Design review of a minibinder for a Rotaria ubiquitin-like domain-containing protein

The target is a ubiquitin-like domain-containing protein from Rotaria, and the sequence used here may be a single domain of it.

Target sequence: MRDFLQKKNMNDDVYRYHMKVQIEYASDIHQIIIMSHQSICVRDLQMKLYELFSVPPNGQRLVYKGIDLHCYPNATLESLSFKNNSLIRFVGVRFQEYR

The site spans the exposed side of several strands, a neighbouring loop and part of a helix, with hydrophobic side chains lying among charged and polar ones. The binder has 72 residues and meets this surface mainly with its second and third helices.

Starting design: GEEEEEEEEELTPEERRIVERAIEEIARAVREGRGREAERIFDRTINRNLGPKFRKPQEAAADEFMRILDEQ

Folding the sequences together gives this model.
């Protein structure tokens, strides 16, 4: 009998919050979907970008409507007036600051 | 310049099938409560476009993923 979907209970990852944003990075626009059980904060965005582009949060310079998002890791995207399809510029990735 | 927008051509039948299968897998994962798996499928199959050729299809697929999430 394989009607039991116990994995659903053990993998209770039904995310209560989701948002689609657009990231301008390397002269291209990327569609990024962020999902969370909690309100989505800038840190969640930064961790997502780390996963996708291998740039750790401390190397990320993120600009949205003139705001440096990387300065507010605990701010929720909603509190910063994000909406679905908000465009974020991923500006400058300088891991080798000394060159 | 503006000619680059016309180079955003439609997906080939093969490319369209890849996107459609990814969306089907995403929908299944979401329905089964595996949101992280759905997220990774999207990232690995839809979001690996390396140029403007896939920009419109990626956006459409992302919008469909959002609809799937909203409908749960």
């Amino acid at each position: 009998m394989r009607d039991f979907l116990q994995k659903k209970n053990m993998n209770d990852d039904v995310y209560r919050y989701h948002m689609k944003v657009q990231i301008e990075y390397a002269s291209d626009i990327h569609q990024i979907i962020i999902m969370s059980h909690q309100s989505i904060c800038v840190r969640d965005l930064q961790m997502k970008l780390y996963e996708l582009f291998s740039v750790p949060p401390n190397g990320q310079r993120l600009v949205y409507k003139g705001i440096d998002l990387h300065c507010y890791p605990n701010a929720t995207l909603e509190s910063l007036s994000f909406k679905n399809n908000s465009l974020i510029r991923f500006v400058g990735v300088r891991f080798q600051e000394y060159r | 310049g503006e000619e680059e927008e016309e180079e955003e051509e439609e997906l080939t039948p093969e490319e369209r099938r890849i996107v459609e299968r990814a969306i089907e897998e995403i929908a299944r994962a979401v329905r089964e409560g595996r949101g992280r798996e759905a997220e990774r499928i999207f990232d690995r199959t839809i979001n690996r476009n390396l140029g403007p050729k896939f920009r419109k299809p990626q956006e459409a697929a992302a919008d469909e993923f959002m609809r799937i999430l909203d409908e749960q």

All structures here come from modelling, and every effect on binding is a prediction from scoring those models, with nothing measured. Mutations are always in the binder. Each variant is built on the current lead and compared with it, beginning with the starting design.

The first variant is Glu39→Lys, in the second helix, where the glutamate rests against the target's Met35 and forms a salt bridge with its Lys48. The modelled interface deteriorates. Lysine still reaches Met35, but the salt bridge is gone, as is a backbone hydrogen bond between the binder's Gly33 and the target's Asp13. Placing a positive charge beside Lys48 is the likely cost.

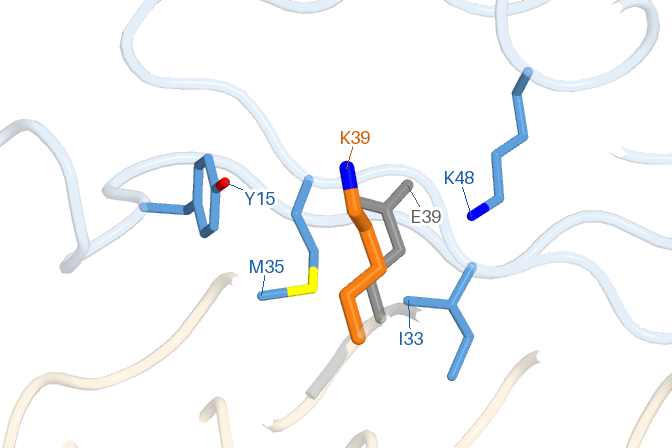
Glu39→Lys near the target's Met35 and Lys48, with the old side chain in gray, the new one in orange and target residues in blue. In every panel, a dashed line is a polar contact in that particular model; the text counts only contacts that most of the models share.

Phe42→Leu + Asp70→Tyr changes both contacting helices. Phe42 lies against the target's Ile33, and Asp70 hydrogen-bonds to its His18. This variant scores far below the current lead, and the model cannot place it on the target with confidence. A smaller hydrophobic group may cover Ile33 poorly, or tyrosine may be too bulky beside His18; the pair does not tell these apart.

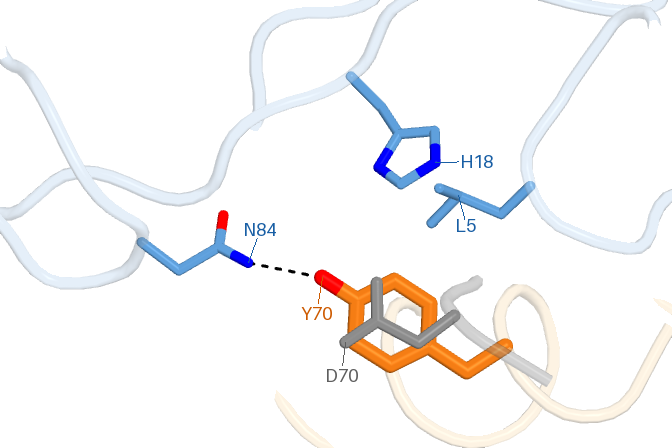
Asp70→Tyr with the target's Leu5, His18 and Asn84.

Val19→Ala + Glu59→Tyr combines a first-helix position that has no consistent target contact with a third-helix glutamate that leans on the target's Gln31. The result is inferior by the score. Tyr59 keeps the Gln31 contact and Ala19 stays clear of the target, while the Gly33 hydrogen bond to the target's Asp13 disappears. These contacts do not show which mutation is responsible.

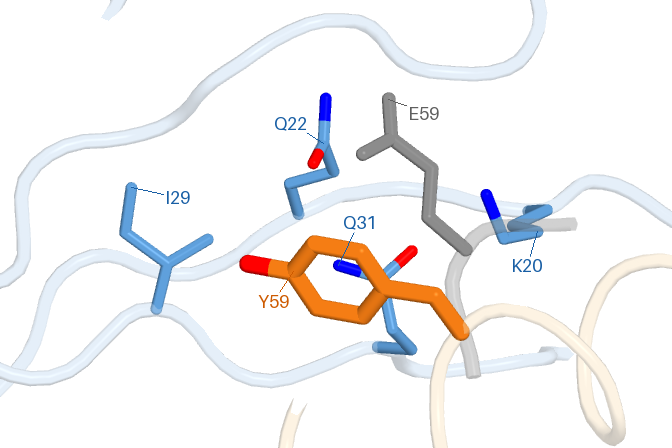
Glu59→Tyr with the target's Lys20, Gln22, Ile29 and Gln31.

Leu69→Ile alters a residue near the end of the third helix that sits against the target's His18 and Met35. It is predicted to destabilize the complex. Isoleucine keeps both partners and adds the target's Tyr15, and the binder's Glu39 picks up contacts with Ile33 and the Met35 backbone. However, the binder's Phe42, Arg55 and Gly33 lose their respective contacts with Ile33, Ile29 and Asp13. Branching close to the backbone may change how the helix seats, with effects across the interface.

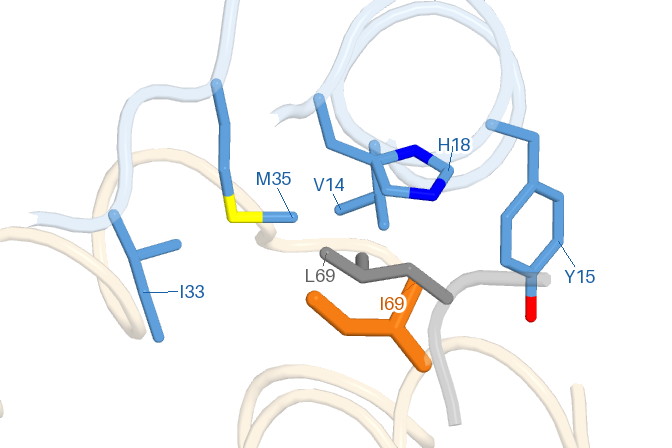
Leu69→Ile among the target's Tyr15, His18, Ile33 and Met35.

In Arg31→Asp + Met66→Glu, the first-helix arginine has no regular partner on the target, whereas the third-helix methionine touches its His18, Met19, Lys20 and Ile33. The variant scores below the current lead. Glu66 forms a salt bridge with the target's Lys20 and a hydrogen bond with Asn84, but leaves the other three residues. Asp31 only grazes the target's Lys7, and the Gly33 hydrogen bond is lost. The new polar contacts may not repay the lost packing, although Asp31 could also contribute.

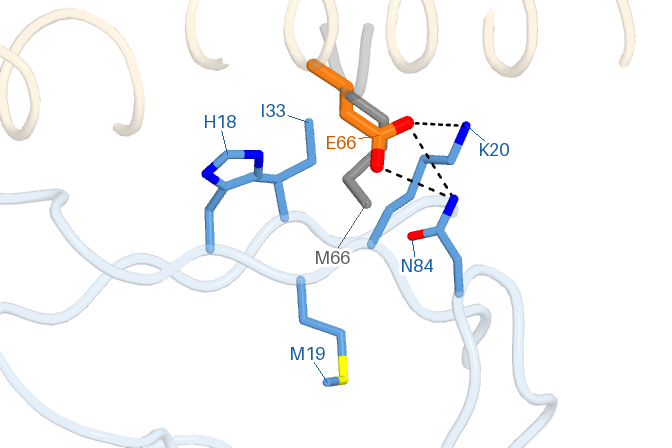
Met66→Glu with the target's His18, Met19, Lys20, Ile33 and Asn84.

Ala62→Gln lengthens a small third-helix side chain that fits against the target's Lys20 and Gln31. The modelled interface deteriorates sharply, and no reliable binding geometry emerges. The helix probably approaches the strands too closely here to leave room for glutamine.

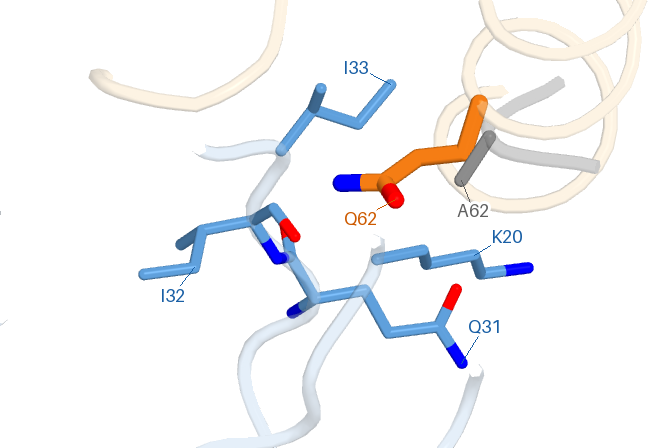
Ala62→Gln facing the target's Lys20, Gln31, Ile32 and Ile33.

Gly33→Glu + Met66→Phe replaces the loop glycine that bonds to the backbone of the target's Asp13, along with the methionine that spans its His18, Met19, Lys20 and Ile33. By the score, the pair is greatly inferior. Glu33 only brushes Asp13, and Phe66 exchanges Ile33 for the target's Asn84 while keeping the other partners. An acid near Asp13, lost loop flexibility or a rigid ring in place of methionine could each be at fault.

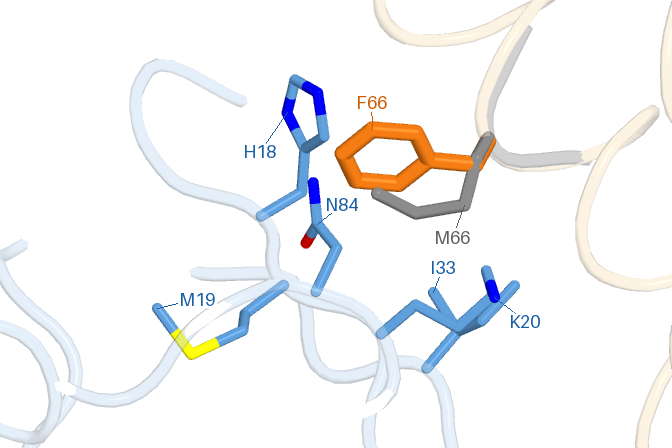
Met66→Phe beside the target's His18, Met19, Lys20, Ile33 and Asn84.

Gly35→His + Lys56→Arg involves a glycine at the start of the second helix, only just in reach of the target's Asp13 and Met35, and a third-helix lysine with no lasting target contact. The modelled interface improves, and this variant becomes the current lead. His35 lies against the target's Asp13, Val14, Tyr15 and Met35 and hydrogen-bonds to the Tyr15 backbone. It also makes a backbone hydrogen bond to Asp13, replacing the one from Gly33. Arg56 finds no regular partner. The contacts suggest that histidine fills unused space along the target's loop, but neither mutation is tested alone.

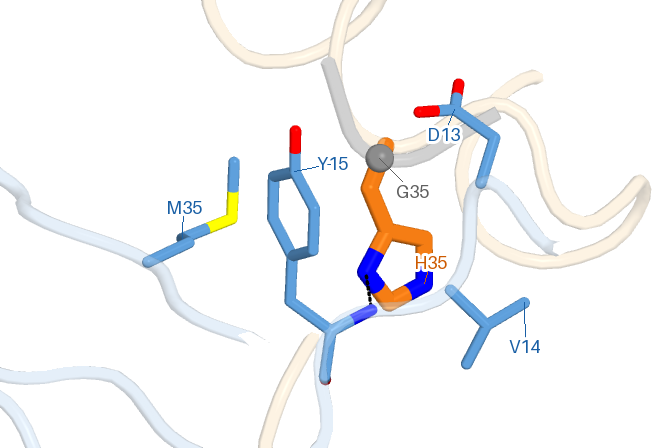
Gly35→His with the target's Asp13, Val14, Tyr15 and Met35.

Leu69→His puts a polar ring in place of the leucine that meets the target's His18 and Met35. This is predicted to destabilize the complex severely, and the binder's placement becomes uncertain. Together with the isoleucine result, it suggests that both shape and hydrophobic character matter here.

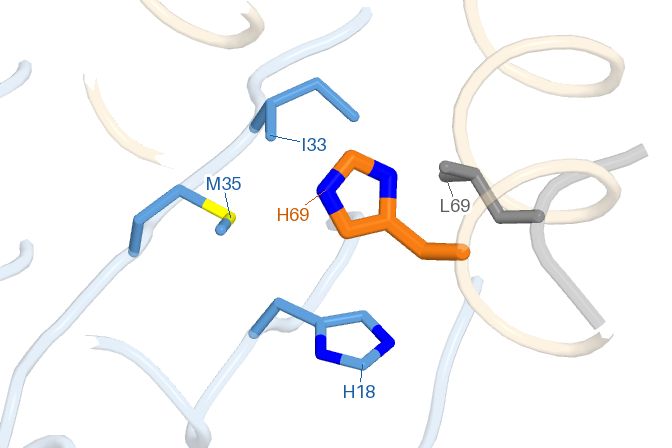
Leu69→His near the target's His18, Ile33 and Met35.

Arg55→Trp changes a residue early in the third helix that rests on the target's Ile29. The variant scores about level with the current lead, which is retained. Tryptophan makes no persistent target contact, so the packing on Ile29 appears to be dispensable.

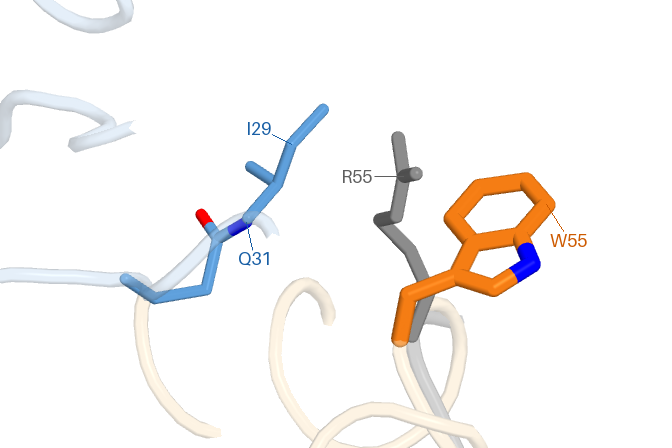
Arg55→Trp with the target's Ile29 and Gln31.

Glu59→Gln removes the charge from the side chain lying against the target's Gln31. The modelled interface is essentially unchanged in quality, and the mutation is not carried forward. Glutamine makes the same contact, which suggests that the negative charge matters little.

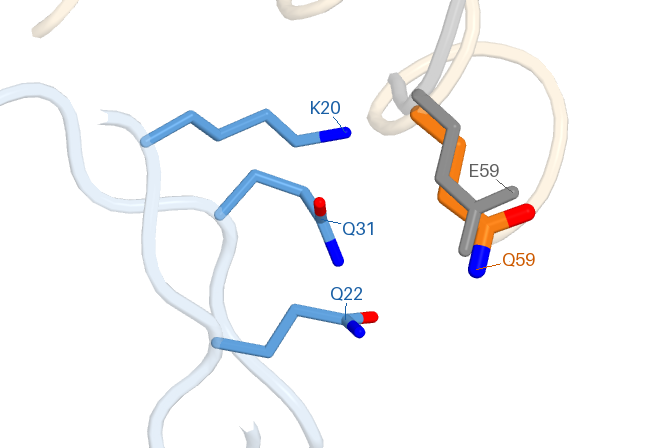
Glu59→Gln with the target's Lys20, Gln22 and Gln31.

Arg34→Tyr + Glu37→Thr alters a loop residue and a second-helix residue, both in only glancing contact with the target's Asp13. The score hardly distinguishes this variant from the current lead, which stays in place. The new side chains are just as marginal to Asp13, probably because both positions lie at the rim of the interface.

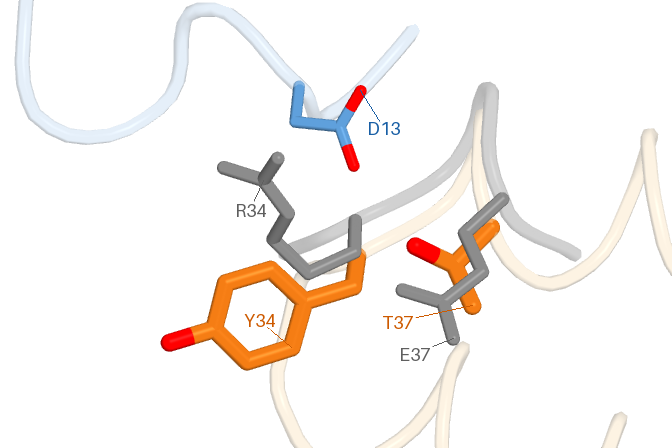
Arg34→Tyr + Glu37→Thr near the target's Asp13.

Asn47→Met replaces a second-helix asparagine that hydrogen-bonds to the backbone of the target's Gln31. The mutation is predicted to stabilize the complex and joins His35 and Arg56 in the current lead. Methionine gives up the hydrogen bond and lies along the target's His30, Gln31 and Ile32. A flexible nonpolar chain covering this stretch of strand seems to be worth more than a polar bond that must compete with water.

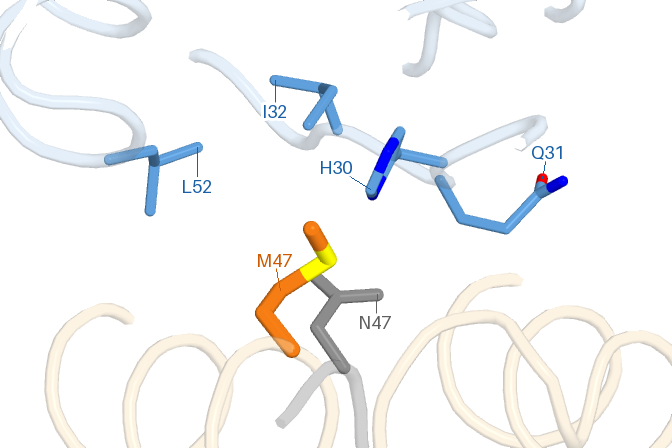
Asn47→Met with the target's His30, Gln31, Ile32 and Leu52.

Glu39→Ser shortens the glutamate that touches the target's Met35 and pairs with its Lys48, while also lying near the like-charged Glu51. No appreciable change in stability is predicted, and the current lead keeps glutamate. Serine hydrogen-bonds to Lys48 and loses the Met35 contact. Relief of repulsion from Glu51 may offset the lost salt bridge. The earlier lysine result therefore probably reflects the added positive charge more than the missing acid.

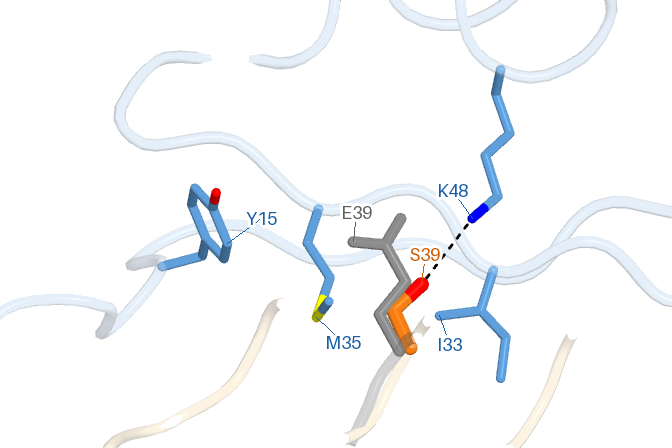
Glu39→Ser with the target's Tyr15, Ile33, Met35 and Lys48.

Gly51→Ala adds a methyl group in the loop between the second and third helices, at a position without a sustained target contact. The variant falls far below the current lead in score and has no dependable docked arrangement. Contacts do not explain this. The turn may need a backbone conformation that glycine adopts much more easily than alanine.

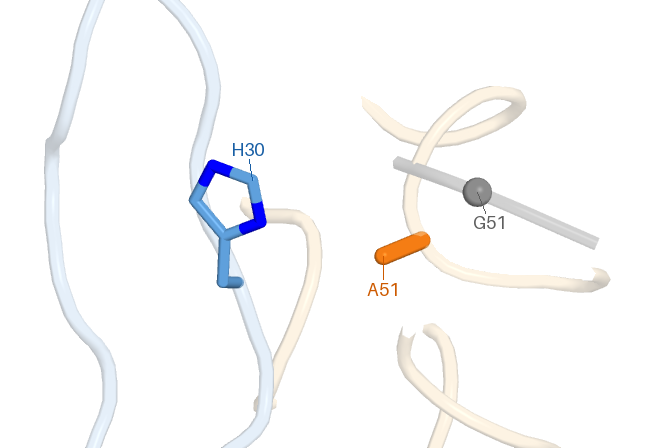
Gly51→Ala, overlaid on the earlier design's pose, near the target's His30.

Arg55→Asp reverses the charge of the residue resting on the target's Ile29. The modelled interface deteriorates greatly, leaving the binding mode unresolved. Since tryptophan is tolerated without touching Ile29, lost packing is an unlikely explanation. Repulsion from the target's nearby Asp28, or aspartate's poor fit in a helix, is more plausible.

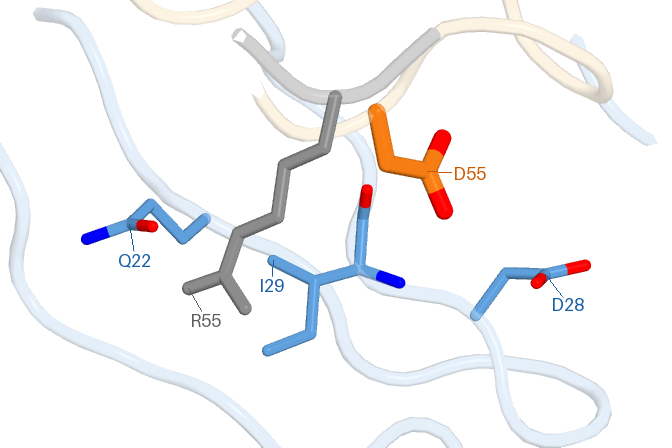
Arg55→Asp, overlaid on the earlier design's pose, with the target's Gln22, Asp28 and Ile29.

Leu69→Arg brings a long, charged side chain to the leucine's place against the target's His18 and Met35. It is far inferior by the score, and the model settles on no trustworthy complex. Burying a charge here is probably costly, consistent with a spot suited to leucine's nonpolar shape.

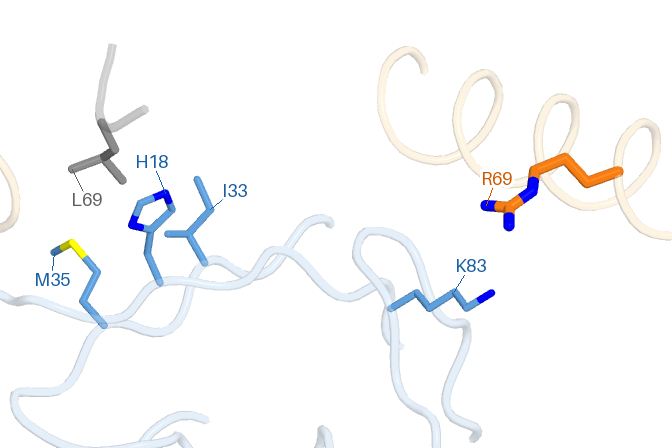
Leu69→Arg, overlaid on the earlier design's pose, with the target's His18, Ile33, Met35 and Lys83.

Arg34→Ala + Glu59→His changes the loop arginine that skims the target's Asp13 and the glutamate against its Gln31. The pair is predicted to destabilize the complex strongly. The binder shifts, and neither new residue holds a target contact. The binder's His35 loses the target's Asp13 and Val14 and meets its His37, while the binder's Phe42 and Phe54 gain contacts with Met35 and Ile33, respectively. Both positions tolerate other substitutions, and the cause of the shift cannot be assigned to either one.

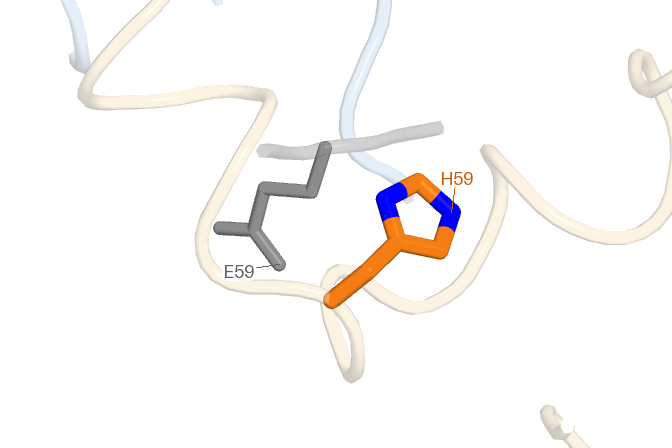
Glu59→His, with the old binder overlaid on the new pose and no target residue close enough to be drawn.

The best design overall carries Gly35→His + Lys56→Arg + Asn47→Met. It scores above the starting design, and its interface is predicted with confidence.

Final design: GEEEEEEEEELTPEERRIVERAIEEIARAVREGRHREAERIFDRTIMRNLGPKFRRPQEAAADEFMRILDEQ

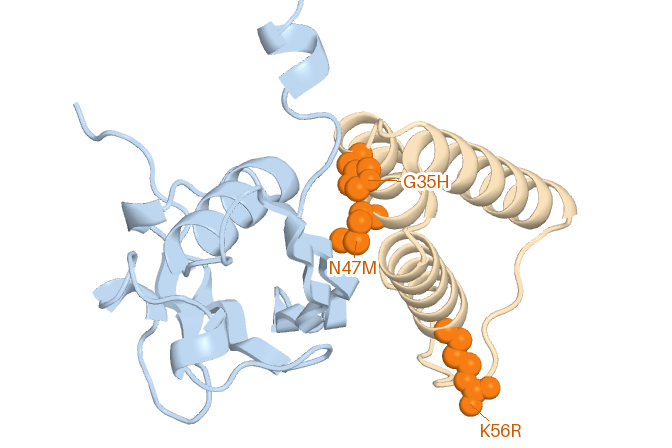
The final complex, with the target in pale blue, the binder in pale orange and side chains that differ from the start as orange spheres.

The predictions favor a binder that covers the target's strands with closely fitted hydrophobic side chains. In the final model, the binder's Phe42 and Phe65 cover Ile33, its Met66 spans His18 to Lys20, and its Leu69 meets His18 and Met35. Leucine is preferred at 69 over every alternative tried, and position 62 appears to need a small residue. The favored additions extend this coverage, with methionine at 47 along the target's His30 to Ile32 and histidine at 35, introduced together with Arg56, against its Asp13 to Tyr15.

Around this core, the binder's Asp43 and Asp63 pair with the target's Lys48 and Lys20, and its Asp70 bonds to His18, though none is tested alone. Binder position 39 accepts glutamate or serine, and 59 accepts glutamate or glutamine. The predictions argue against a positive charge at 39, aspartate at 55, a larger side chain at 62, polar or charged residues at 69, and replacing the loop glycine at 51, even with alanine.